The target was immunity protein 22 of a polymorphic toxin system from Pedobacter.

Target sequence: MAQQKIHVWAGTTDKTEEQFDKYFDQSKFIKDNSDLNQRSQFGKDLNLEKAYDEDWITVYHSRKRISIQSAIEELPIWDDQLEVAIYQAGVKKGLPLINAIISYADDELIIEKPLNSYNNLVYLGSFNNPS

Starting minibinder sequence: MRTVTVRLDAEGVDAALDRASGGRASPRLKEQSRPPALAYLRRYARRHGVDPDPDDDAEVPVPEDRLDRVLNFILRQGEAELAAAAR

The predicted pose of the binder on its target:
Amino acid sequence: MAQQKIHVWAGTTDKTEEQFDKYFDQSKFIKDNSDLNQRSQFGKDLNLEKAYDEDWITVYHSRKRISIQSAIEELPIWDDQLEVAIYQAGVKKGLPLINAIISYADDELIIEKPLNSYNNLVYLGSFNNPS
Amino acid sequence: MRTVTVRLDAEGVDAALDRASGGRASPRLKEQSRPPALAYLRRYARRHGVDPDPDDDAEVPVPEDRLDRVLNFILRQGEAELAAAAR
């Protein structure tokens, strides 16, 4: 199903690429969706009851901090107003320089605890991503 | 870092979509996906000092992994849009 709401997290983390990527590993849960303890940590933090579709997630991490404007280029967005909204949210949260950014497209997802840390990142909000 | 140079016209975008999909995207899927893909590339070009004017045969180098990642998302969205339209 096409997704029009995109969730974005950004920040700086000292994790290695391997440690950062492990947060999203749901390989065991894909095999057996009946055992919620096998969810990736991402799925657990979002309280998801099914494996998320990995086609809807974008994960960027680097050892070097870059401007949030450059990090937004890693996201699957093509609308100028959407880019500005994400940028403004990041700056408002004190994140002009970051080394990680995540997006996840899911129209039904509500982030119940928006002030929690997610993979050492800050939740920037949900945004309308026009197709 | 490996880059791919993409022409900012329909043929260049379609070739980039073929690269990202391993040639599996149908002509209809590429047609559905072309507008957002071109919009992404024109936005990227402007931020990197390339005038995206189609009359100037503009092209832009983009990091390969970034391009493929974004274009696969766009293709997935295009698939979902086509499936919804068929209902």
């Amino acid at each position: 199903m096409a997704q029009q709401k995109i969730h974005v997290w950004a920040g700086t983390t000292d994790k290695t690429e391997e440690q950062f990527d492990k947060y999203f590993d749901q390989s065991k849960f894909i095999k057996d969706n009946s055992d919620l303890n096998q969810r990736s940590q991402f799925g657990k933090d979002l309280n998801l009851e099914k494996a998320y579709d990995e086609d809807w997630i974008t994960v960027y991490h680097s050892r070097k901090r870059i401007s949030i404007q450059s990090a937004i280029e890693e996201l699957p967005i093509w609308d100028d107003q959407l880019e500005v909204a994400i940028y403004q949210a990041g700056v408002k949260k004190g994140l002009p320089l970051i080394n990680a950014i995540i997006s996840y497209a899911d129209d039904e997802l509500i982030i119940e605890k928006p002030l929690n840390s997610y993979n050492n990142l800050v939740y920037l909000g949900s945004f309308n991503n026009p197709s | 870092m490996r880059t791919v140079t993409v022409r900012l016209d329909a043929e260049g975008v379609d070739a980039a979509l073929d690269r990202a999909s391993g040639g599996r995207a149908s002509p209809r899927l590429k047609e559905q996906s072309r507008p957002p893909a071109l919009a992404y590339l024109r936005r990227y070009a402007r931020r990197h000092g390339v005038d995206p004017d189609p009359d100037d045969d503009a092209e832009v180098p983009v990091p390969e992994d970034r391009l493929d990642r974004v274009l696969n998302f766009i293709l997935r969205q295009g698939e979902a849009e086509l499936a919804a339209a068929a209902r």

All structures and outcomes described here were computed, and none was tested by experiment.

In the first trial, with R43K + R46F + E81D, the modelled complex seemed more loosely bound than the starting one. On the binder's second helix, K43 kept a salt bridge to target E83 and added one to D80, but F46 lost the arginine's bridge to D80. On the third helix, the shorter D81 gave up a hydrogen bond to target S131. Either loss could have mattered, and the changes were dropped.

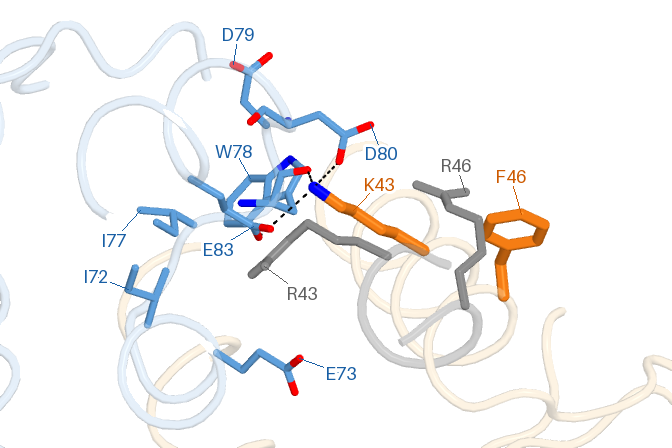
R43K + R46F near target W78, D80 and E83, with old side chains in gray, new ones in orange and target residues in blue. Only one of the repeated predictions is pictured each time, with dashes for its possible hydrogen bonds; some don't hold up in repeat predictions, and the text doesn't count them.

The changes P36R + P54S + F73Y in the binder strengthened predicted binding. R36, on the second helix, lay against target W78 as the proline had and also reached S131. Y73, on the third helix, kept the phenylalanine's contacts with target W56, P76 and W78, though not A105. Binder position 54, in a loop, made no lasting contact before or after. No single change could be credited, and all three were carried forward.

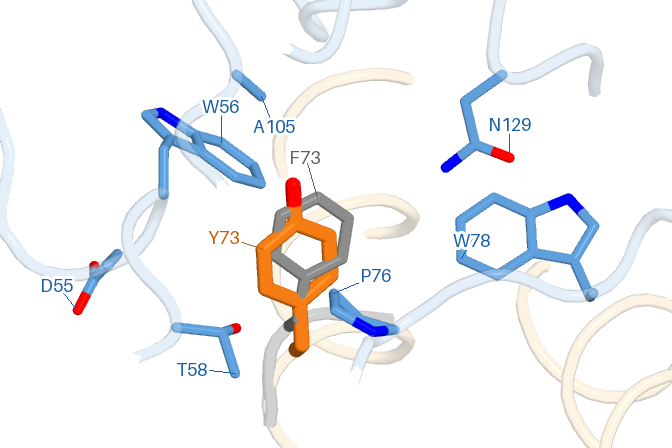
F73Y among target W56, P76, W78 and A105.

The Y73L + Q77G variant was predicted to be a far weaker binder than the best design so far. Leucine touched target T58 and P76 but reached neither W56 nor W78. One helical turn along, glycine removed the glutamine's hydrogen bond to the backbone of target Q3 and most of its packing. Glycine also tends to destabilize helices, which may have added to the cost.

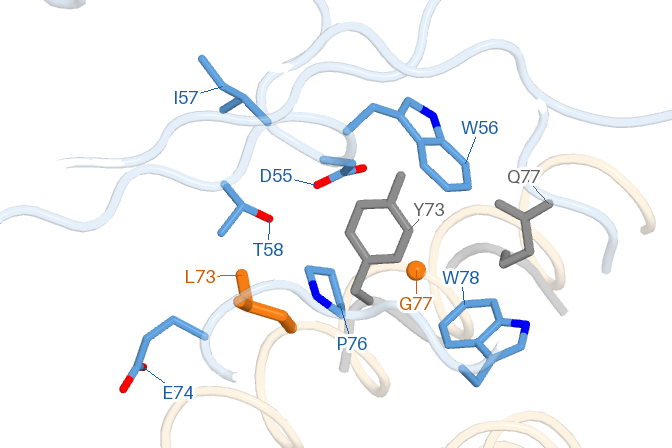
Y73L + Q77G beside target W56, T58, P76 and W78.

With R66F, the computed complex seemed much more loosely bound. Binder R66, on the third helix, had rested against target E73 and E74 and formed salt bridges with both. Phenylalanine preserved the packing but could not pair with the carboxylates, suggesting that this acidic patch called for positive charge as well as bulk.

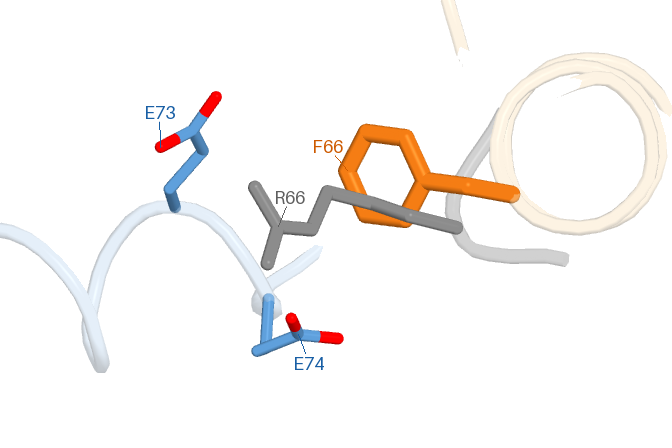
R66F facing target E73 and E74.

Introducing Y40V + R66H + Y73I into the binder greatly weakened predicted binding. Beforehand, Y40 on the second helix had hydrogen-bonded to the backbone of target E73, binder R66 had paired with the acidic patch, and binder Y73 had lain against target W56, P76 and W78. The variant could not be placed reliably on the target, so there were no new contacts from which to apportion the loss.

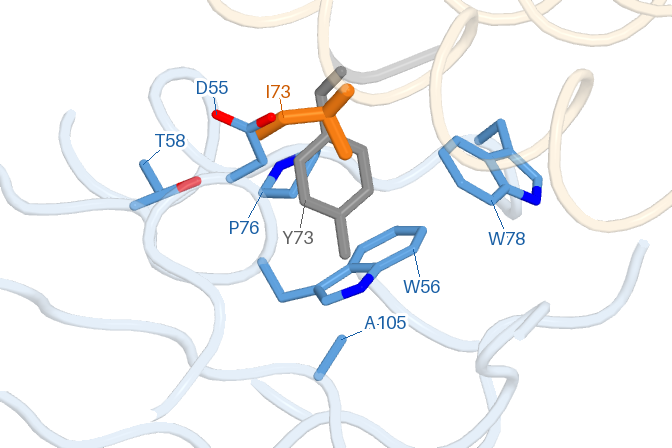
Y73I with target W56, P76 and W78.

The R76E variant was expected to bind far more weakly than the best design so far. Binder R76, on the third helix, had formed salt bridges with target D53 and D55. Glutamate still packed against target D55 and W56, but it put a negative charge beside D55. Exchanging attraction for repulsion was the likely cause.

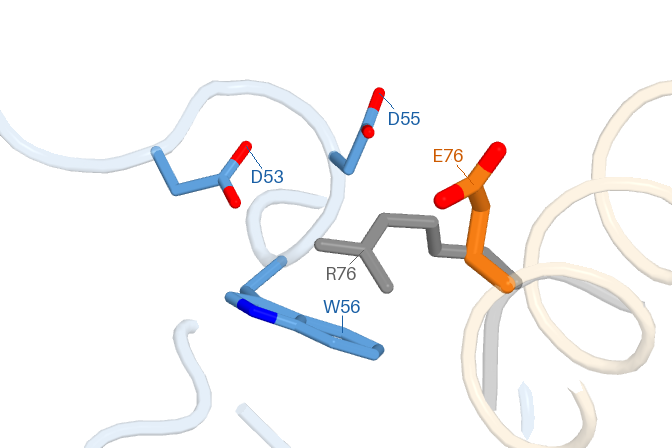
R76E next to target D53, D55 and W56.

With the reversion Y73F, the modelled complex seemed about as tightly bound as before. Either ring covered target W56, P76 and W78, and phenylalanine also touched A105. The hydroxyl therefore appeared dispensable, which suggested that the gain in the second trial had come from P36R, P54S or both. Tyrosine was retained.

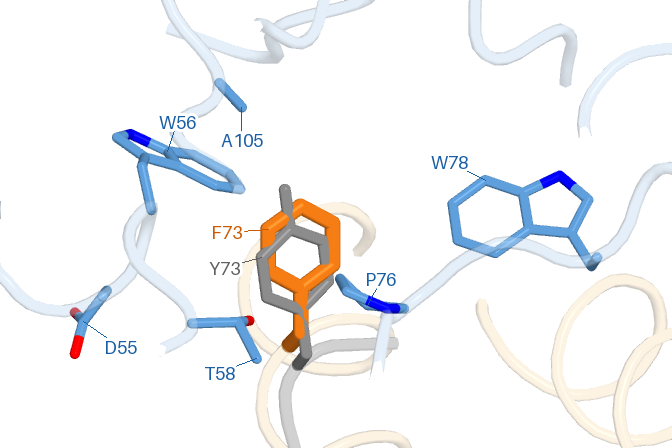
Y73F against target W56, P76, W78 and A105.

The paired changes R66F + Q77A on the binder's third helix sharply weakened predicted binding. F66 again forfeited the salt bridges to target E73 and E74. A77 still touched target W56 but lost A2 and the backbone hydrogen bond to Q3, and the neighboring binder R76 lost its salt bridges too. Because R66F alone had already been very costly, the effect of the alanine remained uncertain.

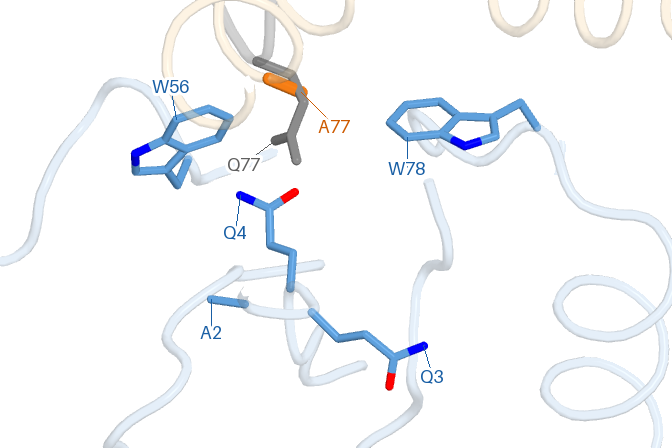
Q77A near target A2, Q3 and W56.

The R47H variant was little different from the best design so far in computed binding. Binder R47, on the second helix, had formed salt bridges with target E73 and E83, and histidine made hydrogen bonds to the same glutamates. A polar partner apparently sufficed here without a full positive charge. The change was not kept.

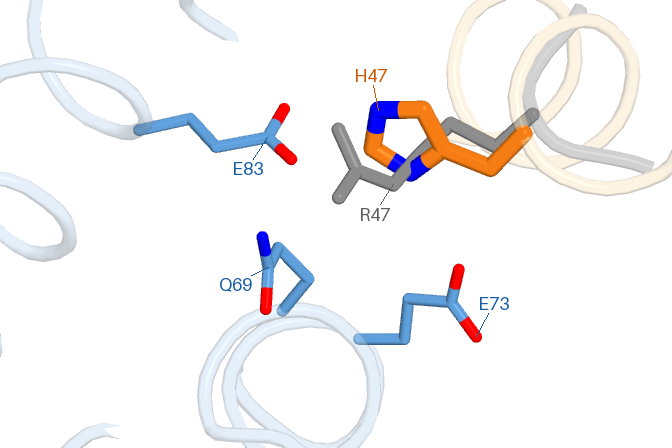
R47H with target Q69, E73 and E83.

With R69I + E81W, both on the third helix, the predicted complex seemed far more loosely bound. Isoleucine lost the arginine's salt bridge to target E74 and only grazed T58. Tryptophan lay against target M1, whereas the glutamate had by this stage been resting on A2. The lost charge pair offered a plausible explanation, although neither change was tested alone.

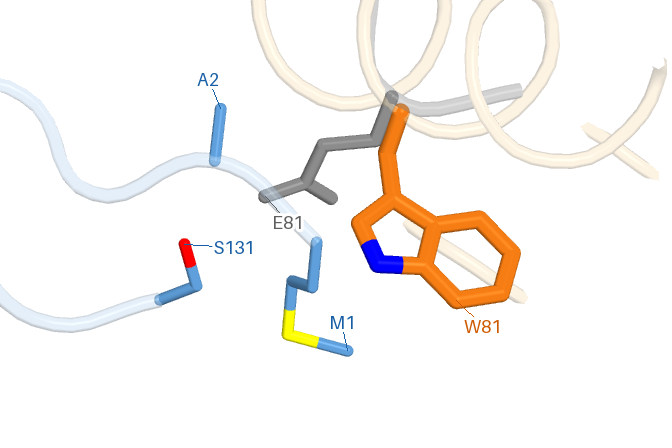
E81W near target M1, A2 and S131.

Combining R43H + I74L in the binder greatly reduced predicted affinity. H43 replaced the salt bridge to target E83 with a hydrogen bond and no longer bonded to the backbone of I77. L74, on the third helix, touched target W78 as isoleucine had. Binder Y40, Y44 and R47 all lost contacts with target E73, so the second helix may have shifted, but either change could have been responsible.

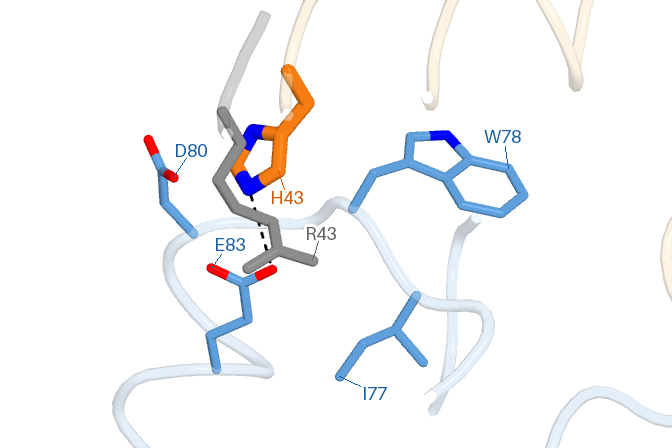
R43H beside target I77, W78, D80 and E83.

The V70I variant was predicted to be a stronger binder than the best design so far. Valine, on the third helix, had packed against target P76. Isoleucine, larger by one methylene group, kept that contact and extended to target L75. It probably filled a little more of the nonpolar space while preserving valine's branched shape. This change was carried forward.

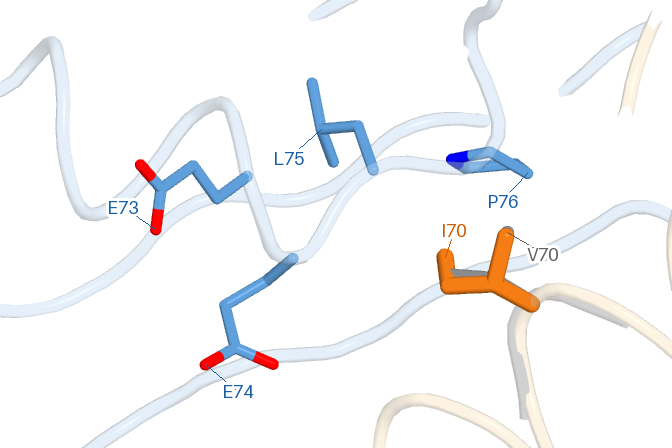
V70I against target L75 and P76.

With R36L + Y73F, the modelled complex seemed more loosely bound. L36 touched target W78 and S131 just as arginine had, and F73 kept the aromatic contacts, while binder A39, Y40 and Y44 each lost an interaction with the target. Since Y73F had been neutral earlier, R36L was the likelier cause, although the contacts at position 36 did not themselves explain why.

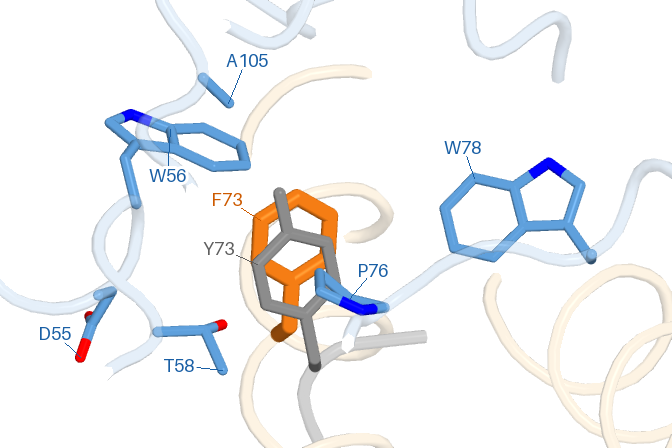
Y73F among target W56, T58, P76, W78 and A105.

The single change Y40G in the binder's second helix severely weakened predicted binding. Tyrosine had donated a hydrogen bond to the backbone of target E73, and the glycine variant had no dependable bound arrangement to inspect. Glycine removed the hydroxyl, the ring and some of the backbone's stiffness all at once, so the result could have reflected lost support for the helix rather than that hydrogen bond.

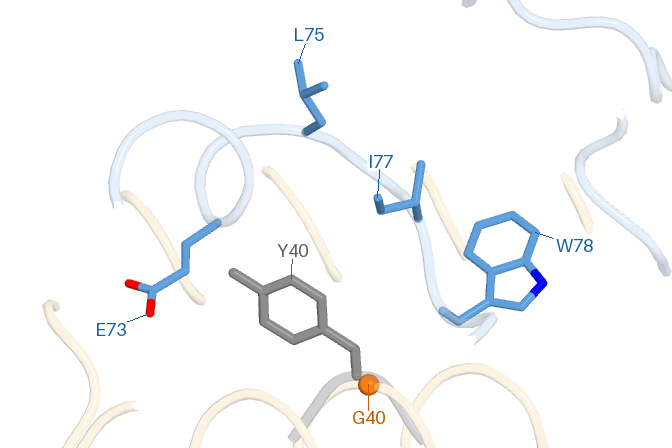
Y40G, with the variant laid onto the earlier design's pose, near target E73, L75, I77 and W78.

The R47K + R69Y + Q77M variant was computed to be a weaker binder than the best design so far. K47 formed a salt bridge with target E83 in place of E73. Y69 exchanged the bridge to target E74 for hydrogen bonds to T58 and the backbone of I57. M77 packed against target A2, W56 and W78 but lost the hydrogen bond to Q3. Taken together, the new contacts apparently did not make up for the old ones.

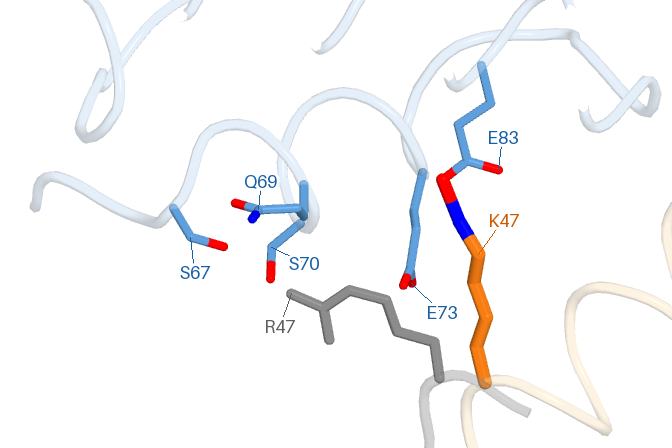
R47K near target Q69, E73 and E83.

With Y73V, the predicted complex seemed much more loosely bound. Valine reached only target P76, leaving behind W56 and W78, both of which the tyrosine ring had touched. Because this change was made alone, it gave direct evidence that binder position 73 mattered, probably because a broad side chain was needed to span the tryptophans.

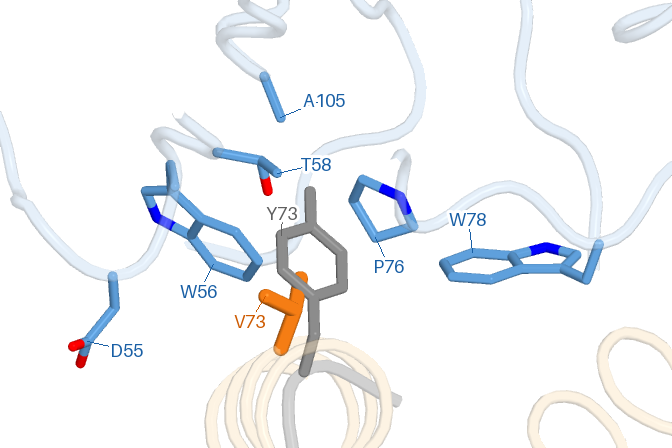
Y73V beside target W56, P76 and W78.

The changes R36P + R66V + I70Y in the binder greatly weakened predicted binding. They replaced the arginine lying on target W78 and S131, removed the charge facing target E73 and E74, and put a bulky ring where isoleucine had met target L75 and P76. Lost attraction and crowding were both plausible, but the variant's placement was too uncertain to confirm either.

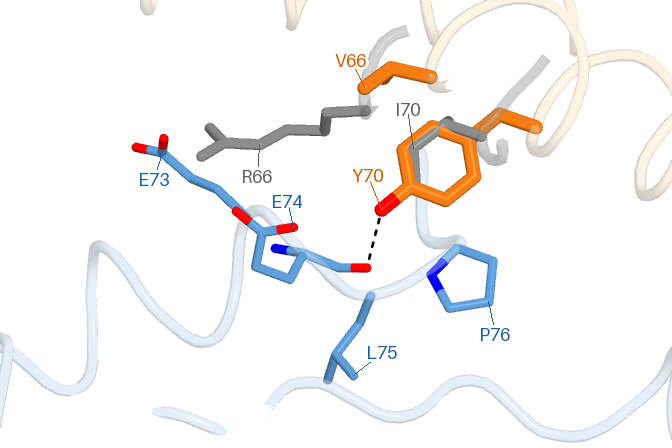
R66V + I70Y with target E73, E74, L75 and P76.

The A10D + R43M variant was predicted to bind more strongly than the best design so far. Methionine gave up the salt bridge to target E83 and lay along the target loop of I77, W78 and D79, reaching D80. Binder position 10, on the first helix, had no consistent target contact with either residue. The new packing was thus the likelier source of the gain, though an indirect effect of A10D could not be excluded. Binder Y40 also lost its hydrogen bond, suggesting that this bond was not essential. Both changes were carried forward.

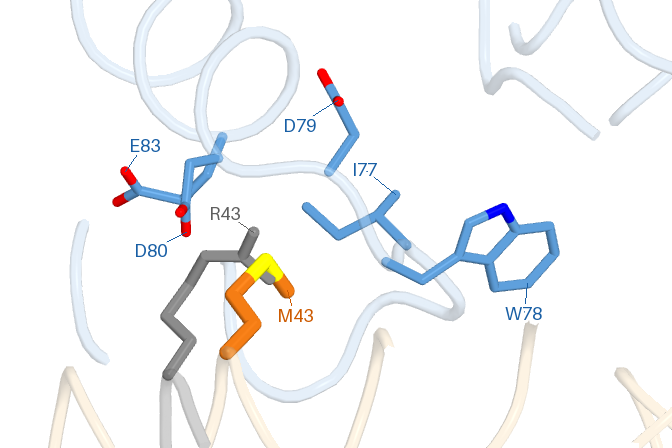
R43M alongside target I77, W78, D79, D80 and E83.

With Y73M, the modelled complex seemed more loosely bound. Methionine kept contact with target W56 and P76 but missed W78, and the change was dropped. The result fitted the other single changes at this position: phenylalanine reached both tryptophans at no evident cost, methionine lost W78 and fared worse, and valine lost both and fared far worse.

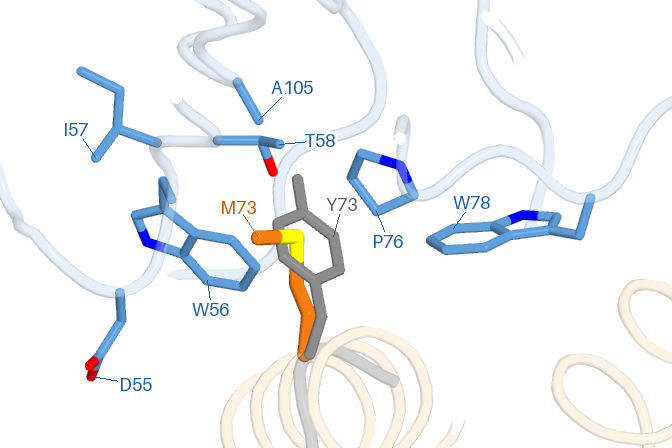
Y73M among target W56, P76 and W78.

The best design overall carried A10D + P36R + R43M + P54S + V70I + F73Y. It was predicted to bind far more strongly than the starting design, and its interface was modelled with confidence.

Final sequence: MRTVTVRLDDEGVDAALDRASGGRASPRLKEQSRPRALAYLRMYARRHGVDPDSDDDAEVPVPEDRLDRILNYILRQGEAELAAAAR

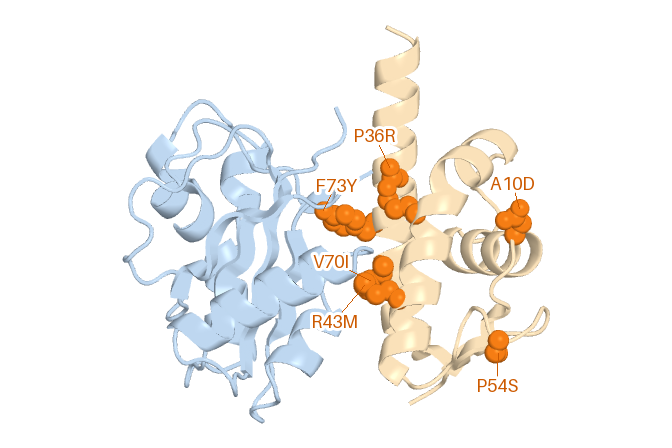
The whole final complex, with the target in pale blue, the binder in pale orange and the side chains that differ from the start as orange spheres.

The predictions favored a binder that covered the nonpolar surface around target W56, P76 and W78 with its second and third helices. Binder position 73 was best served by an aromatic ring, either tyrosine or phenylalanine, and position 70 by isoleucine over valine, with binder I74 adding contact to target W78. Methionine at 43 and arginine at 36 also lay against W78 and belonged to improved designs, although neither was tested alone. Tyrosine at 40 was strongly preferred to glycine, perhaps for structural support.

Around this center, the predictions favored positive charge opposite the target's acidic residues, most clearly binder R66 against target E73 and E74, and binder R76 against target D53 and D55. Evidence from combined changes also supported keeping binder R69 for target E74, binder R46 for target D80, and binder Q77 for the backbone of target Q3. Not every salt bridge was needed, since position 47 tolerated histidine and position 43 accepted methionine. The changes to avoid, on these predictions, were a small or nonaromatic side chain at 73, glycine at 40, loss of the positive charge at 66 and a negative charge at 76.